The target is the large ribosomal subunit protein eL22 from Oligohymenophorea.

Target sequence: MSFRKKTKQVKKVNLGFKIDCSQPVEDKVILIGEFAEFLKSKIKVGGKLGNLGENITISNDDKKINVQSTIPFSKRYLKYLTKKYLKKQDLRNYLYVTSSDKNSYQLRYFNIQQDQAE

Starting nanobody, numbered sequentially along the chain: DVQLVESGGGLVQPGGSLRLSCAASGFTSSREVLGWFRQAPGKEREFIGTILVPTGITWYAVSEKGRFTISRDNSKNTLYLQMNSLRPEDTAVYYCARLSFFTSSNSADYWGQGTLVTVSS

Predicted structure:
Amino acid sequence: MSFRKKTKQVKKVNLGFKIDCSQPVEDKVILIGEFAEFLKSKIKVGGKLGNLGENITISNDDKKINVQSTIPFSKRYLKYLTKKYLKKQDLRNYLYVTSSDKNSYQLRYFNIQQDQAE
Amino acid sequence: DVQLVESGGGLVQPGGSLRLSCAASGFTSSREVLGWFRQAPGKEREFIGTILVPTGITWYAVSEKGRFTISRDNSKNTLYLQMNSLRPEDTAVYYCARLSFFTSSNSADYWGQGTLVTVSS
Repeated sequence: MSFRKKTKQVKKVNLGFKIDCSQPVEDKVILIGEFAEFLKSKIKVGGKLGNLGENITISNDDKKINVQSTIPFSKRYLKYLTKKYLKKQDLRNYLYVTSSDKNSYQLRYFNIQQDQAE
Repeated sequence: DVQLVESGGGLVQPGGSLRLSCAASGFTSSREVLGWFRQAPGKEREFIGTILVPTGITWYAVSEKGRFTISRDNSKNTLYLQMNSLRPEDTAVYYCARLSFFTSSNSADYWGQGTLVTVSS
């Protein structure tokens, strides 16, 4: 048996979160890659922006964001950042963030008139 | 196959109103972003706003301050621009366009022929 080095403790958690952006992506309201890059740039680790390292991984498919974390990361923090993105894109009047599952959010449209613009 | 045909332009007095129409064909039943632009003589093309075909949600240029309203008629595949409180500086050729992105005025990839609006006494 090989000797085991007593070193700093590895990351203690395995957290996964999802943001379902299906509707606004299909409608050409959100570019999923742009949203993923925003999250990479705005997540703070140790009080510093843009330093995700191996602790937090942001990935996406066509319509959903995936966030994996090996350090403490709250679902509420992800909601905050998502709202920040919507505000940056002038979409807060159109879209809101709602919980769709224990570890998931969904972007949904507010109730608006169908056959008329506002 | 894709066609955008504007109509309803003409001469109108200052303070008047006018409604422009854009007959859209070839894609009106799909998820599309449509919009209105205008170009005054000797000026750069100016963005007015966009509309999502599936939902009717609109997005307007920051400079647009509520005199213009974009709408659509689902049953007739028609996009509208309602213009109120018209001023001489609103004189321009008005274009209907398809855009590839809802909040990007630089994403227009197909244009109609345009309809002239003249605001003059």

All structures and outcomes here were computed rather than measured.

## Step 1: positions 32 and 101

Glu32Asp/Phe101His, in the binder's CDR1 and CDR3, appeared to compromise predicted binding. The swaps shortened an acid and made a hydrophobic ring more polar. Neither version could be placed reliably on the target, so contacts offered no explanation. The starting nanobody remained the working design.

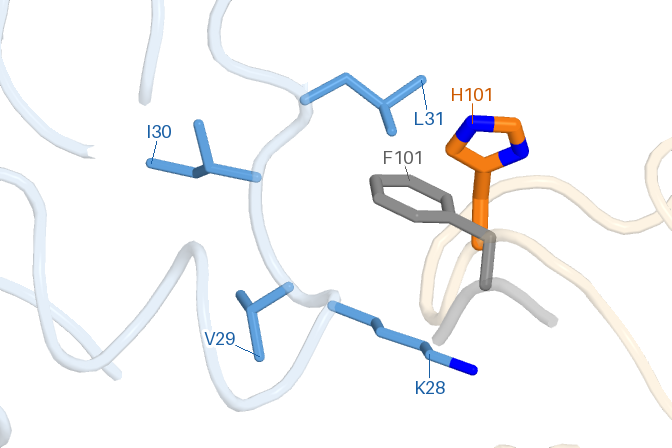
Phe101His with target Lys28, Val29, Ile30 and Leu31, showing the old side chain in gray, the new in orange and the target in blue. The close-ups each come from a single predicted structure, whose polar contacts are dashed; the discussion ignores those that don't recur across predictions.

## Step 2: position 31

Carrying Arg31Asp in CDR1, the binder was impaired in predicted binding relative to the working design. Reversing the charge may have been unfavorable, but neither model settled into a trustworthy position. Arg31 stayed.

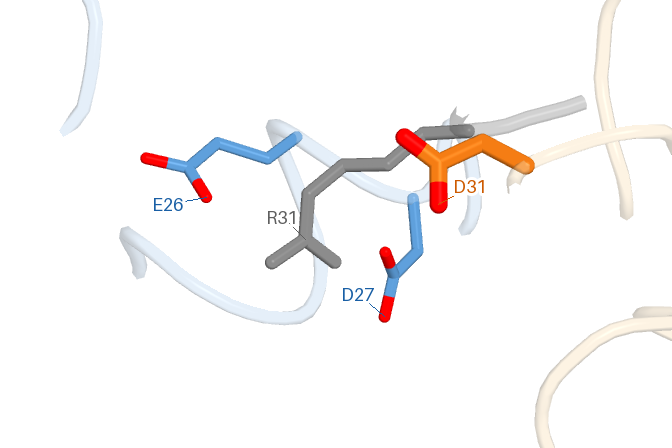
Arg31Asp with target Glu26 and Asp27.

## Step 3: positions 52, 58 and 101

The computed affinity conferred by Leu52Asp/Thr58Gln/Phe101Asp trailed that of the working design. Acids replaced hydrophobic residues in CDR2 and CDR3, and a CDR2 threonine became a longer amide. With the binding geometry still uncertain, the cause was unclear, and the swaps were dropped.

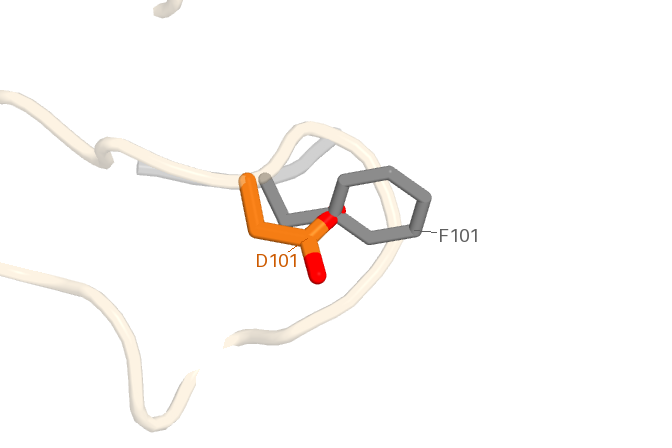
Phe101Asp, with the old binder laid onto the new pose and no target residue close enough to draw.

## Step 4: positions 54, 100 and 103

Pro54Arg/Ser100Ala/Thr103Asn improved predicted binding and became the working design.

A credible complex now emerged. In CDR2, the positive Arg54 formed a salt bridge with target Asp27. In CDR3, Ala100 grazed target Lys28, while Asn103 hydrogen-bonded to the backbone and side chain of target Gln89. These polar pairings plausibly helped, although no swap could be credited alone.

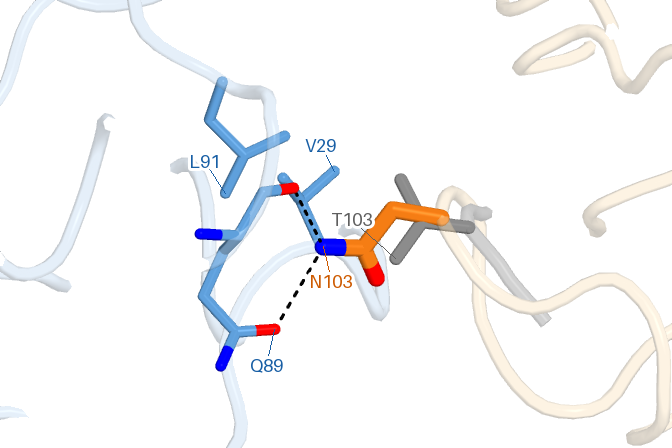
Thr103Asn with target Val29, Gln89 and Leu91.

## Step 5: position 101

Phe101Leu, in CDR3, was predicted to leave the nanobody better able to bind, and it was kept.

Phenylalanine had rested against target Leu31, whereas leucine also engaged Val29 and Ile30. A branched aliphatic side chain probably fitted this hydrophobic stretch better than a flat ring. The gain came even though binder Asn103 lost its hydrogen bond to the target Gln89 side chain.

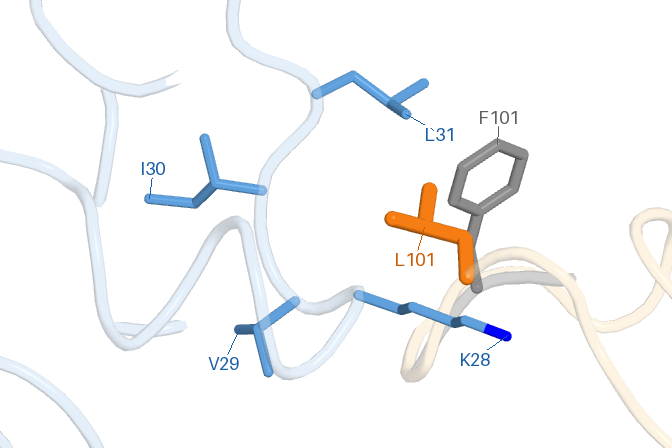
Phe101Leu with target Lys28, Val29, Ile30 and Leu31.

## Step 6: positions 31, 56 and 103

In brief, the prediction for Arg31Asn/Gly56Thr/Asn103Ser was far worse, and the swaps were discarded.

In CDR1, Asn31 still lay against target Glu26 but lacked arginine's salt bridges to Glu26 and Asp27. In CDR3, the shorter Ser103 lost the hydrogen bond to the target Gln89 backbone. Either loss could have mattered. CDR2 position 56 shifted a faint contact from target Gln113 to Gln114.

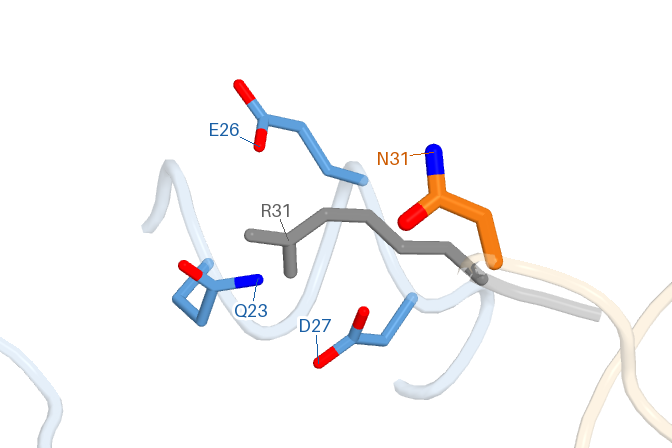
Arg31Asn with target Gln23, Glu26 and Asp27.

## Step 7: positions 33, 54 and 101

In the computation, Val33Arg/Arg54Asn/Leu101Val appeared to compromise binding severely and was not kept.

Previously, CDR1 Val33 had leaned on target Lys28, CDR2 Arg54 had paired with target Asp27, and CDR3 Leu101 had covered the hydrophobic stretch. The variant had no dependable placement. An arginine beside lysine, a missing salt bridge and valine's shorter reach were all possible causes.

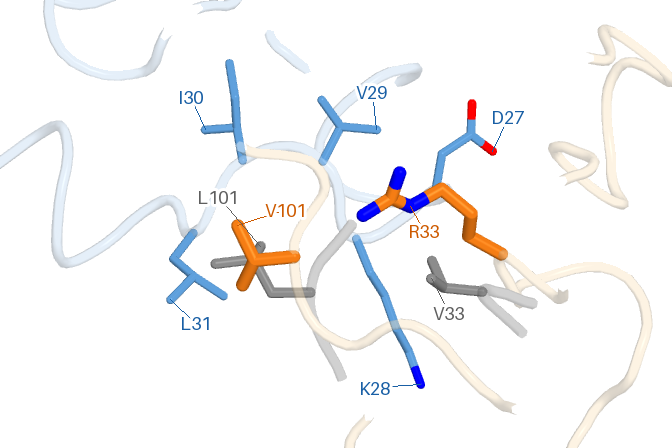
Leu101Val and Val33Arg with target Asp27 through Leu31.

## Step 8: positions 54 and 103

With Arg54Asn/Asn103Thr, the binder was weaker in modelled binding than the working design, which stayed unchanged.

Asn54 made no lasting contact, giving up the salt bridge to target Asp27. Thr103 retained the bond to the target Gln89 backbone and added packing against Leu91, while binder Trp59 came to rest on target Asp90. These additions apparently could not offset the lost charge pair.

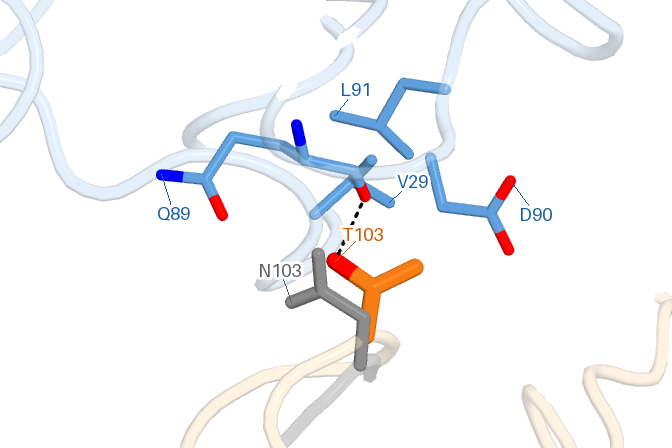
Asn103Thr with target Val29, Gln89, Asp90 and Leu91.

## Step 9: position 108

The predicted affinity conferred by Ala108Val roughly equalled that of the working design. Neither side chain at this CDR3 position consistently reached the target, so the extra bulk probably had nothing to engage. Ala108 stayed.

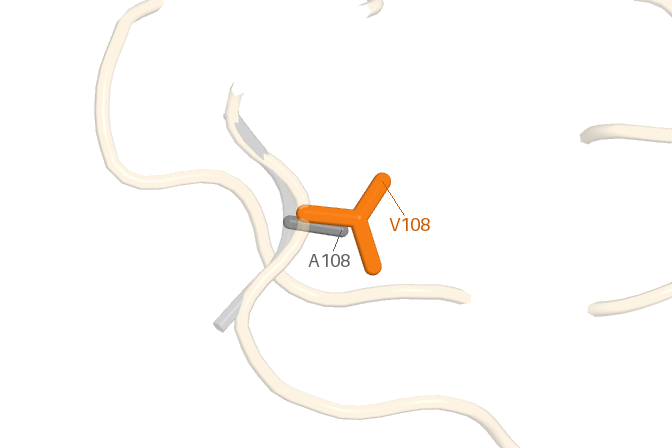
Ala108Val, with no target residue close enough to draw.

## Step 10: positions 54, 100 and 103

Arg54Pro/Ala100Arg/Asn103Ser greatly weakened predicted binding and was dropped.

The swaps replaced the partners of target Asp27 and Gln89, and put a large positive side chain where alanine had brushed target Lys28. Lost bonds, crowding or repulsion might have contributed, but the new complex was too uncertain to tell.

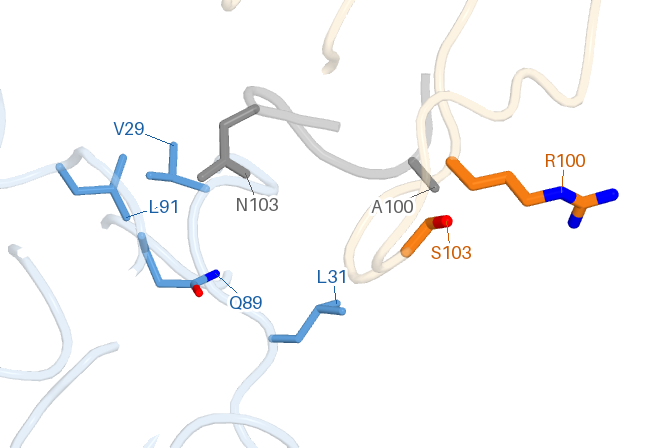
Asn103Ser and Ala100Arg, with the variant laid onto the earlier design's pose, beside target Val29, Leu31, Gln89 and Leu91.

## Step 11: positions 29 and 52

Ser29Leu/Leu52Ala was predicted to leave the nanobody far better able to bind, and it became the working design.

Binder position 29, in CDR1, had no stable target contact before or after. In CDR2, Leu52 had pressed against target Val29, whereas Ala52 only skimmed target Asp27 and Val29. Elsewhere, binder Arg54 gained packing against target Asp27, binder Thr55 settled on target Tyr109, and binder Asn103 regained its bond to the target Gln89 side chain. The smaller alanine may have let its neighbors approach, though neither swap was tested alone.

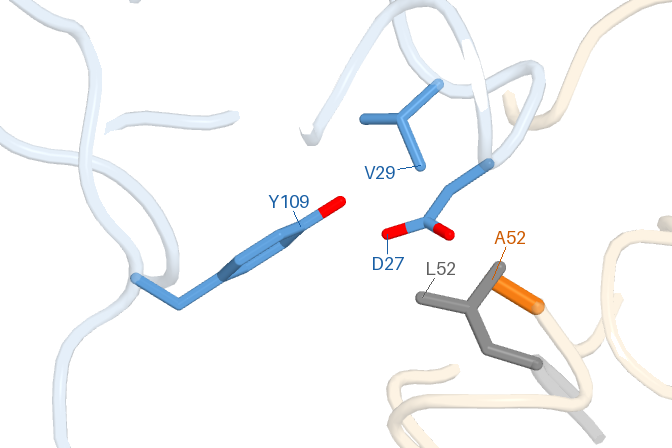
Leu52Ala with target Asp27, Val29 and Tyr109.

## Step 12: positions 54, 55 and 58

The computed verdict on Arg54Asp/Thr55Val/Thr58Tyr, all in CDR2, was much worse, and none was retained.

Asp54 put a negative charge near target Asp27, turning a salt bridge into likely repulsion, and binder Arg31 lost its packing against target Glu26. The other swaps looked milder: Val55 kept contact with target Tyr109 and added Asp27, while Tyr58 preserved its backbone hydrogen bond to target Tyr94.

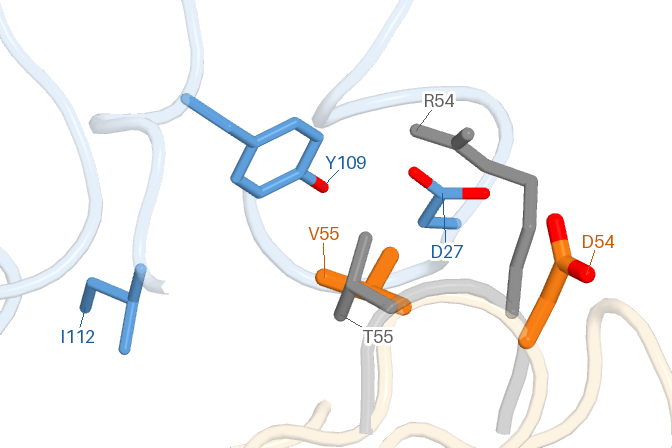
Thr55Val and Arg54Asp with target Asp27, Tyr109 and Ile112.

## Step 13: positions 100 and 103

Ala100Ser/Asn103Thr appeared about neutral for predicted binding, so the working design stood.

Ser100, like alanine, only grazed target Lys28. Thr103 exchanged asparagine's hydrogen bonds to target Gln89 for packing against Leu91, suggesting that nonpolar contact could compensate for polar contact here.

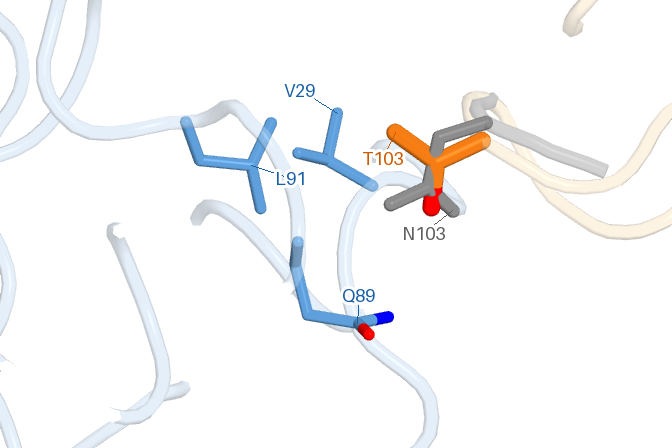
Asn103Thr with target Val29, Gln89 and Leu91.

## Step 14: position 57

Carrying Ile57Leu in CDR2, the binder was impaired in predicted binding, so isoleucine stayed.

Ile57 had nestled against target Tyr94 and Ile112. Leucine kept both partners and added target Tyr109, so the contacts did not explain the decline. Isoleucine's shape may simply have fitted better.

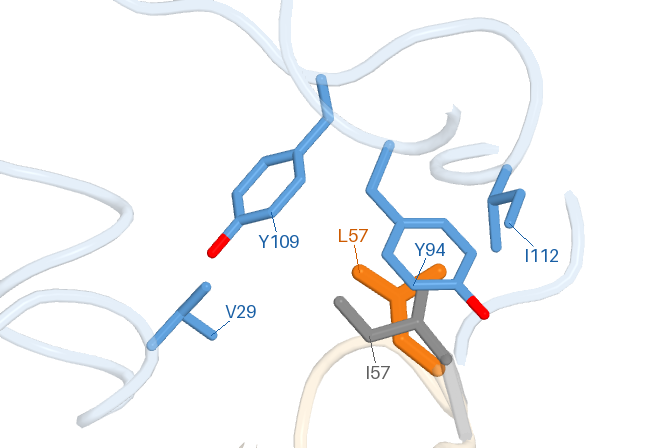
Ile57Leu with target Val29, Tyr94, Tyr109 and Ile112.

## Step 15: positions 57 and 99

The modelled affinity conferred by Ile57Val/Leu99Gln fell far below that of the working design, and both swaps were set aside.

Valine shortened the side chain facing target Tyr94 and Ile112. In CDR3, polar glutamine replaced a leucine that had scarcely reached target Lys28. Poorer packing or an altered loop could have been responsible, but the variant could not be positioned reliably.

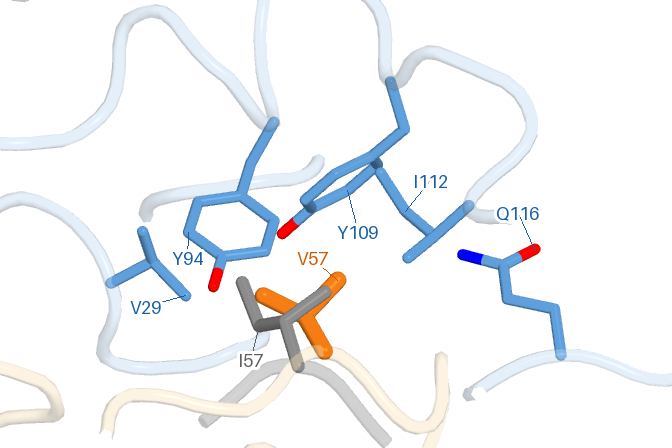
Ile57Val with target Val29, Tyr94, Tyr109, Ile112 and Gln116.

## Step 16: position 54

Arg54Ser weakened predicted binding, and Arg54 stayed.

Serine hydrogen-bonded to target Asp27, where arginine had supplied both packing and a salt bridge. This isolated swap suggested that a small neutral partner could not replace arginine's charge and reach.

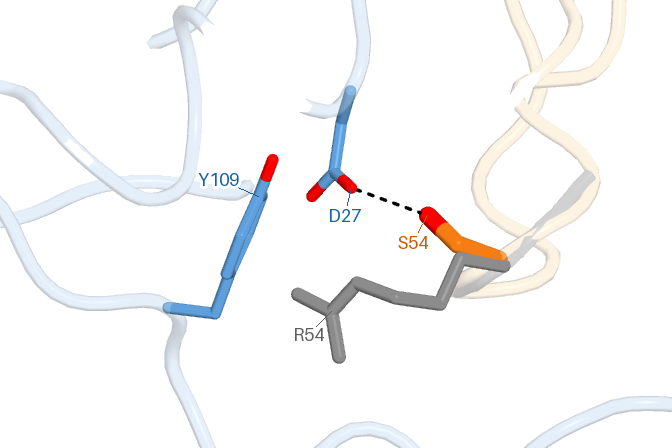
Arg54Ser with target Asp27 and Tyr109.

## What this target wants

The best design came from step 11 and carried Ser29Leu/Leu52Ala/Pro54Arg/Ser100Ala/Phe101Leu/Thr103Asn. Its interface was confidently modelled, and its predicted binding far exceeded that of the start.

Final sequence: DVQLVESGGGLVQPGGSLRLSCAASGFTLSREVLGWFRQAPGKEREFIGTIAVRTGITWYAVSEKGRFTISRDNSKNTLYLQMNSLRPEDTAVYYCARLALFNSSNSADYWGQGTLVTVSS

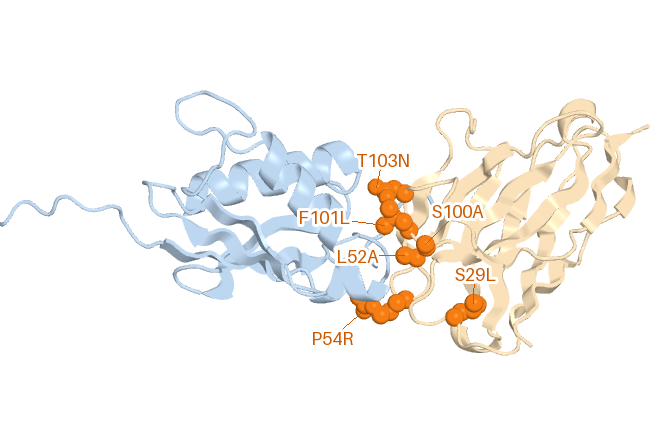
The final complex, with the target pale blue, the binder pale orange and side chains that differ from the start as orange spheres.

The predictions favor complementary charges: binder arginines at 31 and 54 facing the target's acidic Glu26 and Asp27 patch, and binder Glu32 pairing with target Lys28, against which binder Val33 also rests.

They also favor well-fitted hydrophobic side chains: binder Leu101 against target Val29, Ile30 and Leu31, and binder Ile57 against target Tyr94 and Ile112. Binder Phe102, never varied, contacted target Val29, Leu91 and Tyr94 and shared a backbone hydrogen bond with target Lys28.

Further hydrogen bonds joined binder Thr58, Trp59 and Asn103 to target Tyr94, Asp90 and Gln89, respectively, although threonine at 103 served about as well alongside Ser100. Small residues at binder positions 52 and 100 seem suitable, on the evidence of combined swaps only.

The predictions argue against removing or reversing either arginine's charge, and against even conservative replacements of Ile57. Polar residues at 101 and serine at 103 also merit caution, though they were only tried alongside other swaps.